User: How does an antibody grip a surface where a greasy methionine sits among arginines, glutamates and other polar side chains? The target is a bacterial transcriptional regulator of the HxlR family, and the binder is an antibody Fv.

Target sequence: MPTKEVCCPVEVTLKIIGGRWKVLIIHHLLNGTMRFNELQRSLTGITHRTLSRQLREMEMHQLIVRNNFNEIPPRVEYSLSPLGHSLKTILLSMDEWGRKYSAVAK

Starting design: VH: QVQLVQSGAEVKKPGASVKVSCKASGYTFTDYPMHWVRQAPGQGLEWMGYILTEIGLTKYNEKFKGKATMTSDTSASTAYMELSSLRSDDTAVYYCARGGKDLLSFDYWGQGTTVTVSS VL: DIVMTQSPSTLSASVGDRVTITCKASQSIDDDLAWYQQKPGKAPKLLISDANKLESGVPSRFSGSGSGTEFTLTISSLQPDDFATYFCQQTEEVLTTFGQGTKLEIK

A model of the two together, with the target as the first chain:
Amino acid sequence: MPTKEVCCPVEVTLKIIGGRWKVLIIHHLLNGTMRFNELQRSLTGITHRTLSRQLREMEMHQLIVRNNFNEIPPRVEYSLSPLGHSLKTILLSMDEWGRKYSAVAK
Amino acid sequence: QVQLVQSGAEVKKPGASVKVSCKASGYTFTDYPMHWVRQAPGQGLEWMGYILTEIGLTKYNEKFKGKATMTSDTSASTAYMELSSLRSDDTAVYYCARGGKDLLSFDYWGQGTTVTVSS
Amino acid sequence: DIVMTQSPSTLSASVGDRVTITCKASQSIDDDLAWYQQKPGKAPKLLISDANKLESGVPSRFSGSGSGTEFTLTISSLQPDDFATYFCQQTEEVLTTFGQGTKLEIK
């Protein structure tokens, strides 16, 4: 009886960066470090709780680095890890495809 | 009913290894991280690390790097933690615990596995 | 690492008493704090998350308060079932840490 575990590499990527928000967060962080409220303002419709959950998941997936400077007032910043930065080419390709599709659909 | 059932107590000699299992039921195993927590006799709780059960990614408390190895088998809904090169100060109860909605509060715990290391 | 310090280490009280346990963080953790109850020979049980969110099935005599660096767990009217050890946990950072515990004993 043949058993073959076939793993679609795209499915691995989707498990890590899938959903409504993670790709958009990575896209914004490609431009540099951002604070929580800056990210929330750039992601139309996201709630504080949802963004907090997304950032925690991404940190646990080691895609982002959370820097707590332990200052008064509090200063917490988010940036891409080396693993997060390695997704740059994928994100740029998604962005290019989306721009082309938007032009055609008009 | 969420339930985490751990393997039974182990008595080991210094230098040996032990692998503790944690079988999950009552929820989608891959939706939640599994954490491991140590409690030495008469002591408090000490976080050891987690595994993201969906993809097998691990993060260890620095204290336990090289000592602990966390794995999971998604087809069996089971998480594992192996302790290597056991020493007498590795004697403790080891818990698996599910990360809840915030991923770091532990809403369900296994019953604990006592590992005793004695010469 | 964020150090969590509980006080007192041991607390003696009688059934019916109002009991307060304090947990102090070495830096601000906003409201990212959980409370656990542990009875001898048993696994810990989550009572409260996010400083003041009571977990399902936990009696309403338990409550939590605080933010920043100082937090309290309150039991409004102590019951026999409440004699146990209590732990706080900061959930602000992925490298999560526990307080050393507070043993609540019968007087």

Model: It has to cover nonpolar atoms while leaving charged groups with partners or water. At the start, the heavy loops gather around Met60 on a target helix, while light CDR3 reaches target Arg56, Glu59, Met60 and Arg66. Binder residues are marked heavy or light and numbered sequentially along each chain. All structures and outcomes here are computed, not measured.

User: Round one mutates heavy Tyr50 to Arg in CDR2. The tyrosine rests against target Met60 and hydrogen-bonds to its backbone. What happens?

Model: Computed binding goes down sharply. The arginine cannot be placed reliably, but trading an aromatic ring for a charge probably suits the methionine poorly. Heavy Tyr50 stays.

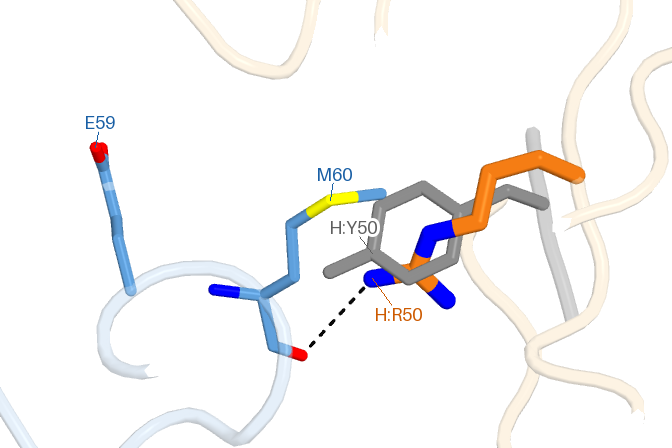
Heavy Tyr50 to Arg, with the old side chain gray, the new one orange, and target Glu59 and Met60 blue. Here and below, any dashes link polar atoms that lie close in one sampled model; the text follows the consensus of the predictions, so the two can differ.

User: Light Val94, in CDR3, lies against target Glu59 and Met60. What about light Val94 to Ile?

Model: The mutation is computed to be favorable and enters the working design. Isoleucine touches the same residues, so its extra carbon probably fills the space more snugly.

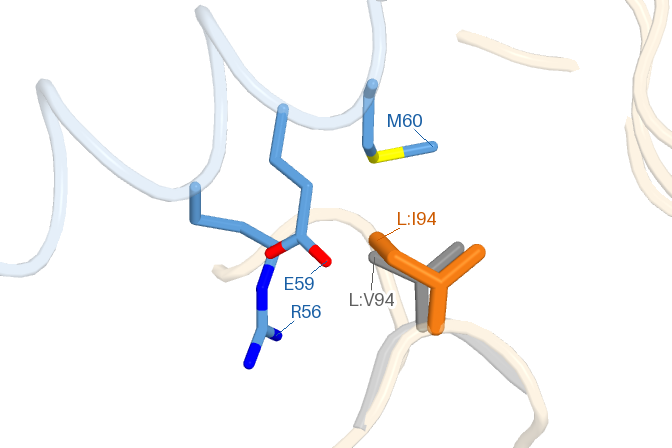
Light Val94 to Ile, with target Arg56, Glu59 and Met60.

User: And light Ile94 to Tyr, against that same pair?

Model: That is predicted to destabilize the complex greatly, so isoleucine remains. Tyrosine keeps target Glu59 but loses Met60, and light Glu92 loses its backbone hydrogen bond to target Arg56. New salt bridges to that arginine do not compensate. The ring is likely too bulky here.

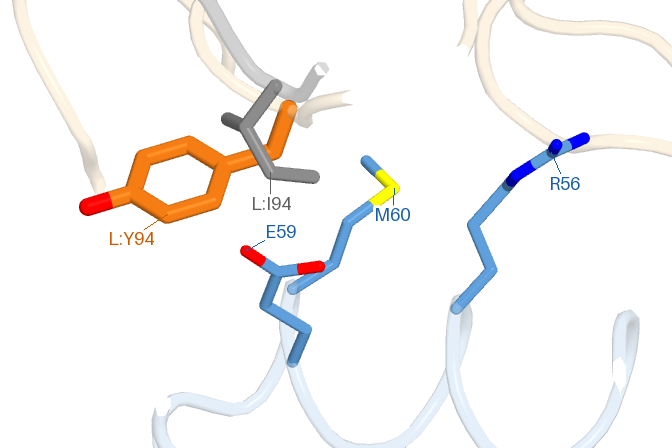
Light Ile94 to Tyr, with target Arg56, Glu59 and Met60.

User: In heavy CDR3, Leu103 contacts target Arg56, Glu57 and Met60. How does heavy Leu103 to Thr fare?

Model: The predicted effect is positive, and threonine is carried forward. It only grazes target Met60, but heavy Asp102 now leans on target Arg53 and Arg56, and heavy Lys101 trades a backbone hydrogen bond to target Arg53 for contact with Glu57. A smaller, more polar residue may let the loop settle against this charged stretch.

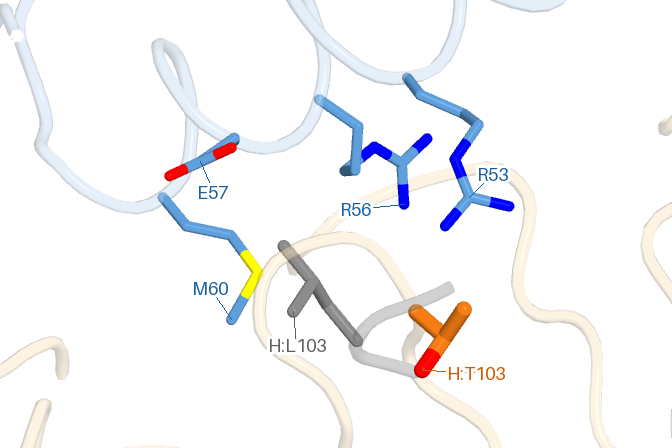
Heavy Leu103 to Thr, with target Arg53, Arg56, Glu57 and Met60.

User: Heavy Leu52, in CDR2, covers target Met60 and His61. What does heavy Leu52 to Val do?

Model: Computed binding goes down, and leucine stays. Valine hardly reaches either residue, suggesting that it is too short.

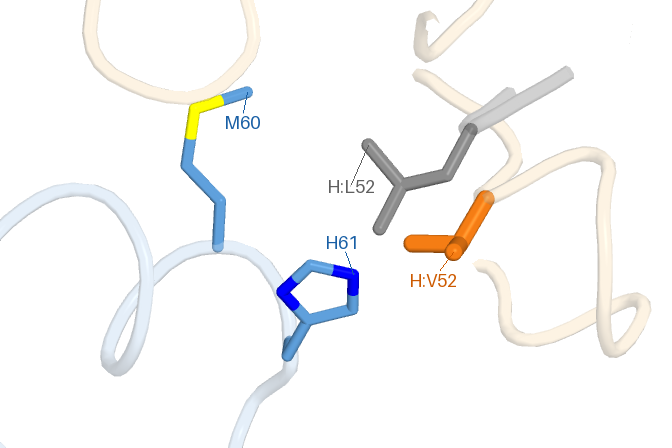
Heavy Leu52 to Val, with target Met60 and His61.

User: The next round pairs heavy Leu52 to Val with light Glu92 to Leu. That CDR3 glutamate has a backbone hydrogen bond to target Arg56 and a salt bridge with Arg66. What follows?

Model: Computed binding is about level with the working design, so neither is adopted. Light Leu92 keeps the backbone bond without the salt bridge, and heavy Val52 touches target His61. Other contacts shift, including a new salt bridge from light Asp31 to target Arg49. Since valine alone is unfavorable, the light mutation appears to offset its cost.

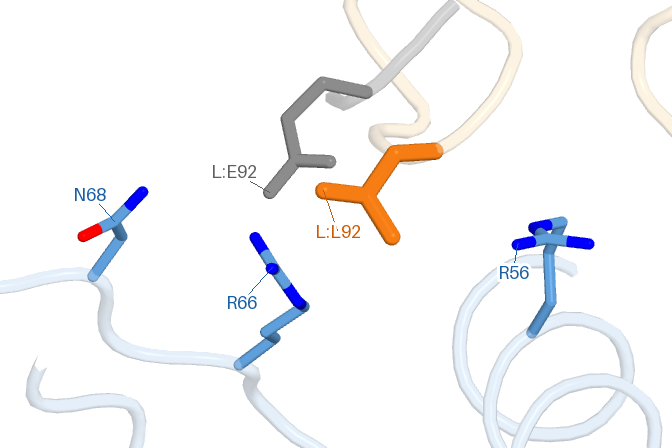
Light Glu92 to Leu, with target Arg56, Arg66 and Asn68.

User: Starting from those same glutamate contacts, what about light Glu92 to Ser alone?

Model: The predicted effect is neutral, and glutamate stays. Serine also keeps the backbone bond and gives up the salt bridge, which suggests that this ion pair adds little.

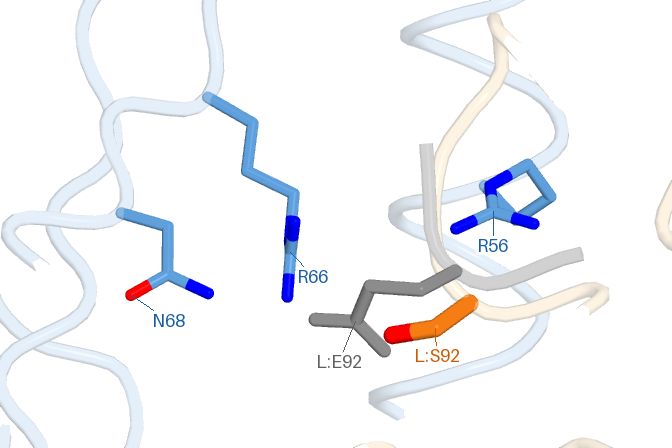
Light Glu92 to Ser, with target Arg56, Arg66 and Asn68.

User: Heavy Pro33, in CDR1, sits against target Met60. What comes of heavy Pro33 to Ala?

Model: Computed binding hardly moves, and proline is retained. Alanine only brushes the methionine, and heavy Asp102 loses contact with target Arg56, so neither contact seems essential.

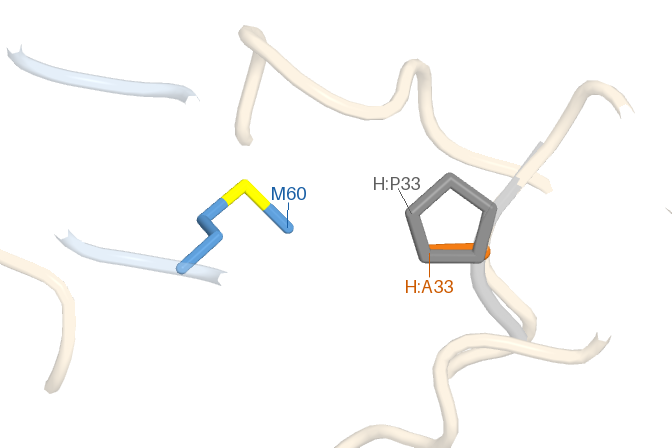
Heavy Pro33 to Ala, with target Met60.

User: Heavy Asp102 touches target Arg53, Arg56 and Glu57, forming a salt bridge with the first while lying near the like charge of the last. How about heavy Asp102 to Lys?

Model: It is computed to be strongly unfavorable, so aspartate stays. Lysine still touches target Arg53 and Glu57, but the salt bridge disappears, as does the contact between heavy Lys101 and target Glu57. A positive charge beside the arginines probably costs more than it gains near the glutamate.

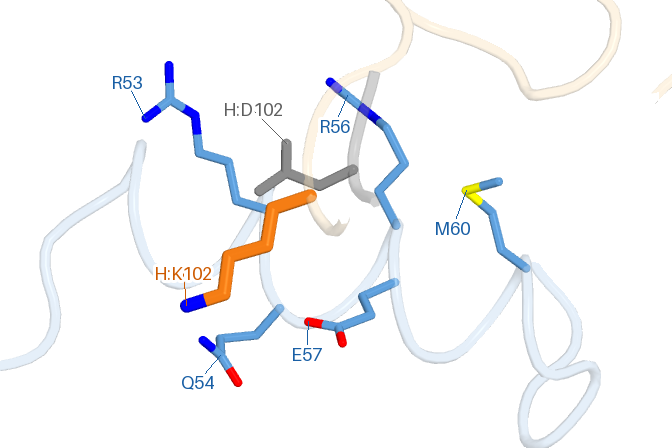
Heavy Asp102 to Lys, with target residues including Arg53, Arg56 and Glu57.

User: Now heavy Glu54 to Trp comes with light Glu92 to Tyr. The heavy glutamate, in CDR2, touches target Lys15, and the light one still engages target Arg56 and Arg66. What is the result?

Model: The pair is predicted to stabilize the complex, and both join the working design. Tryptophan lies against target Lys15 and His61 and hydrogen-bonds to the histidine. Tyrosine rests on target Arg66, with backbone hydrogen bonds to it and Arg56. Among other shifts, light Asp50 gains a salt bridge with target Arg49, while heavy Ile55 leaves target Ile16. Broad rings plausibly suit these long basic side chains, but neither mutation can be credited alone.

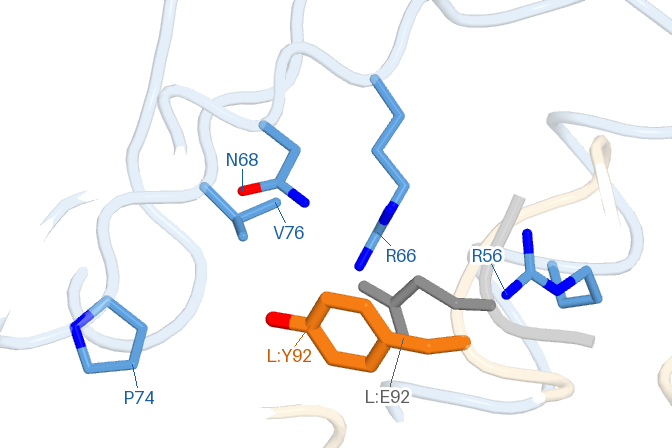
Light Glu92 to Tyr, with target Arg56, Arg66, Asn68, Pro74 and Val76.

User: Heavy Asp102 now touches target Arg53 and Glu57. What does heavy Asp102 to Gly give?

Model: The predicted effect is negative, and aspartate is kept. Glycine makes only faint contact with target Arg53, Arg56 and Glu57. Lost packing, lost charge or a floppier loop could each contribute.

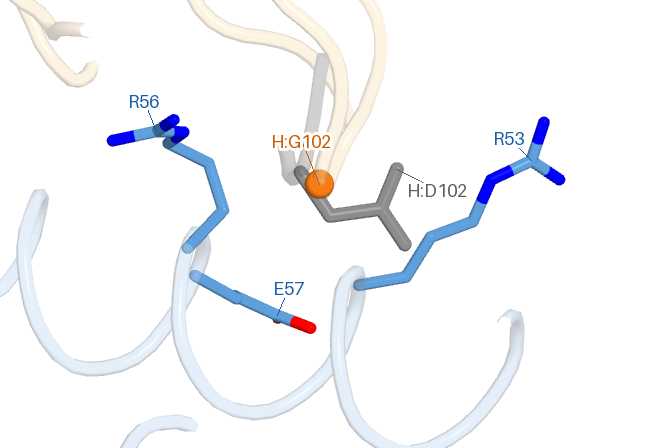
Heavy Asp102 to Gly, with target Arg53, Arg56 and Glu57.

User: In the same loop, heavy Gly100 just grazes target Met60. And heavy Gly100 to Ile?

Model: It is predicted to destabilize the complex, so glycine remains. Isoleucine finds no lasting target contact. Some contacts form elsewhere, but heavy Lys101 loses target Glu57. The branched side chain may distort the loop.

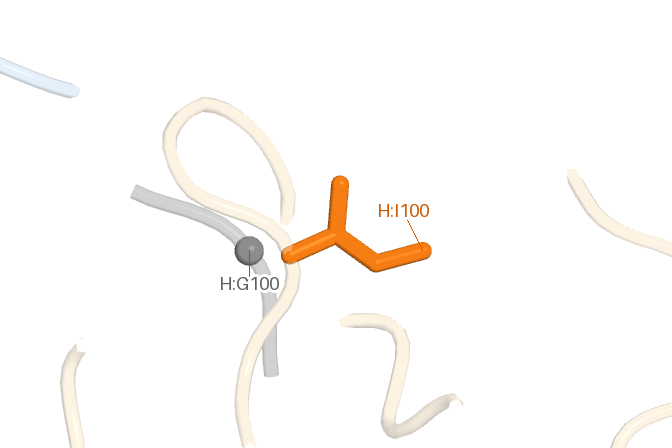
Heavy Gly100 to Ile, with no target residue close enough to be drawn.

User: Heavy Thr30, in CDR1, makes a backbone hydrogen bond to target Lys15. What about heavy Thr30 to Glu?

Model: Computed binding is essentially unchanged, and threonine stays. Glutamate loses that bond and merely skims target Lys4, so the bond appears dispensable.

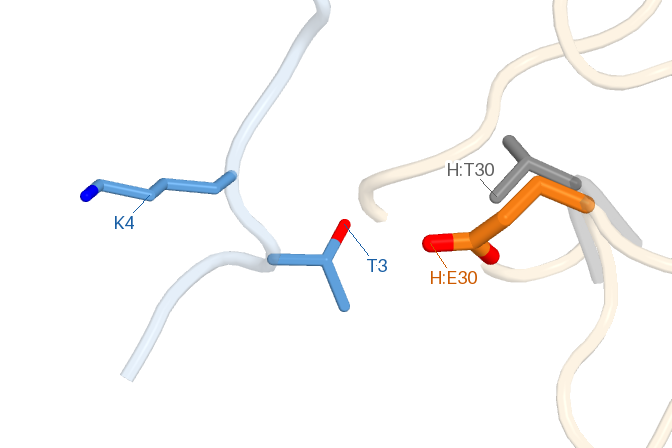
Heavy Thr30 to Glu, with target Thr3 and Lys4.

User: Light Thr91, in CDR3, has a backbone hydrogen bond to target Arg56. How does light Thr91 to Trp compare?

Model: It is computed to be neutral and is not adopted. The bond persists and the ring adds no target contact, suggesting that the backbone does the work here.

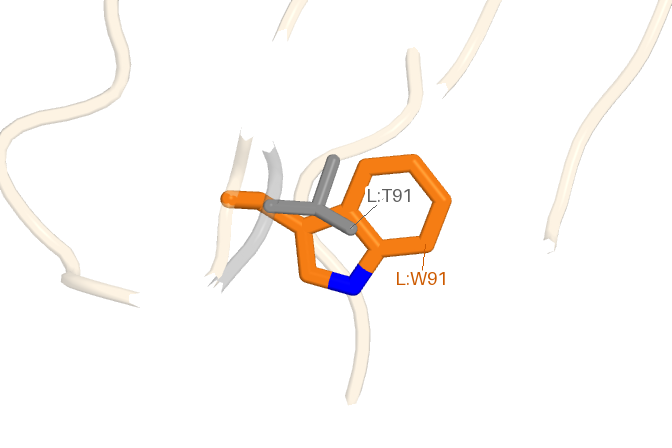
Light Thr91 to Trp, with no target residue near enough to be drawn.

User: Light Tyr92 lies on target Arg66, with backbone bonds to it and Arg56. What happens with light Tyr92 to His?

Model: Predicted binding holds about steady, and tyrosine is retained. Histidine keeps the backbone bond to target Arg56 and hydrogen-bonds to Arg66, apparently a fair exchange.

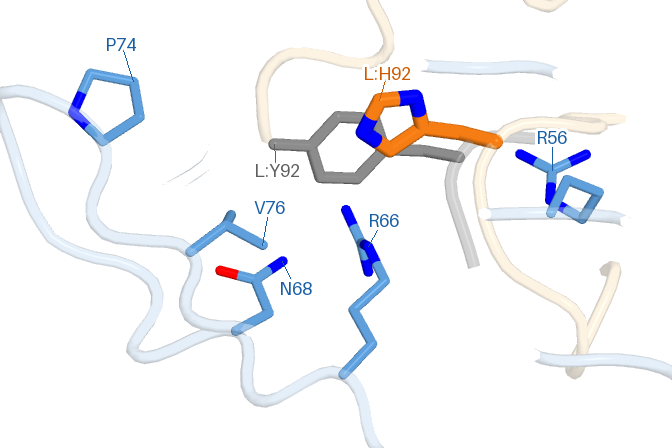
Light Tyr92 to His, with target Arg56, Arg66, Asn68, Pro74 and Val76.

User: Heavy Leu52 still covers target Met60 and His61. What about heavy Leu52 to Ala?

Model: Computed binding goes down, so leucine stays. Alanine has no stable target contact, which, as with valine, points to a need for reach.

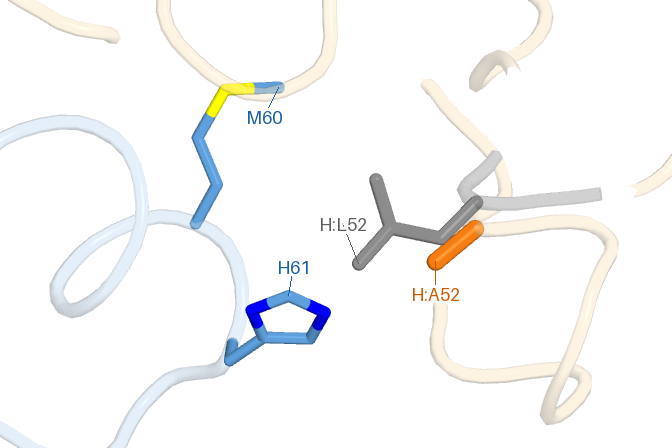
Heavy Leu52 to Ala, with target Met60 and His61.

User: Which design is best overall?

Model: It carries heavy Glu54 to Trp, heavy Leu103 to Thr, light Glu92 to Tyr and light Val94 to Ile. Its computed binding is far above that of the starting design, and its interface is predicted with confidence.

Final design: VH: QVQLVQSGAEVKKPGASVKVSCKASGYTFTDYPMHWVRQAPGQGLEWMGYILTWIGLTKYNEKFKGKATMTSDTSASTAYMELSSLRSDDTAVYYCARGGKDTLSFDYWGQGTTVTVSS VL: DIVMTQSPSTLSASVGDRVTITCKASQSIDDDLAWYQQKPGKAPKLLISDANKLESGVPSRFSGSGSGTEFTLTISSLQPDDFATYFCQQTYEILTTFGQGTKLEIK

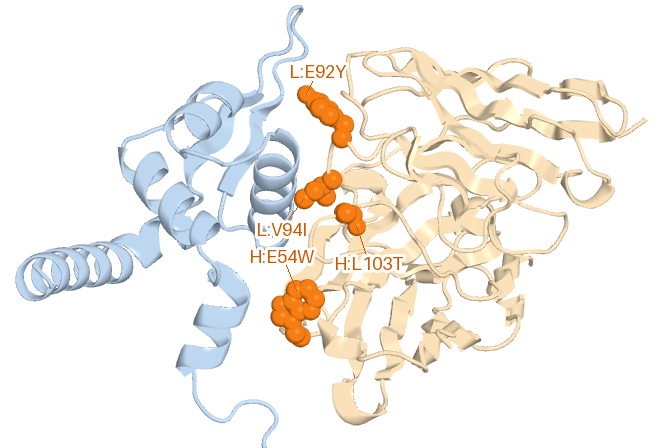
The whole final complex, with the target pale blue, the binder pale orange and the side chains that differ from the start as orange spheres.

User: What does this target want from a binder?

Model: The predictions favor a fitted, largely nonpolar collar around target Met60 and His61: aromatic heavy Tyr50, an aliphatic side chain with the reach of heavy Leu52, and light Ile94 in preference to valine. Along the charged stretch from target Arg53 to Glu57, they favor acidic heavy Asp102 and small, polar heavy Thr103, with glycine kept at heavy position 100.

At the flanks, heavy Trp54 and light Tyr92 are favored as a pair, though histidine serves about as well as that tyrosine. Light positions 91 and 92 hold target Arg56 through backbone bonds that survive every substitution tried at those positions.

The predictions argue against arginine at heavy position 50, shortening heavy Leu52 on its own, isoleucine at heavy position 100, lysine or glycine at heavy position 102, and a ring as large as tyrosine's at light position 94.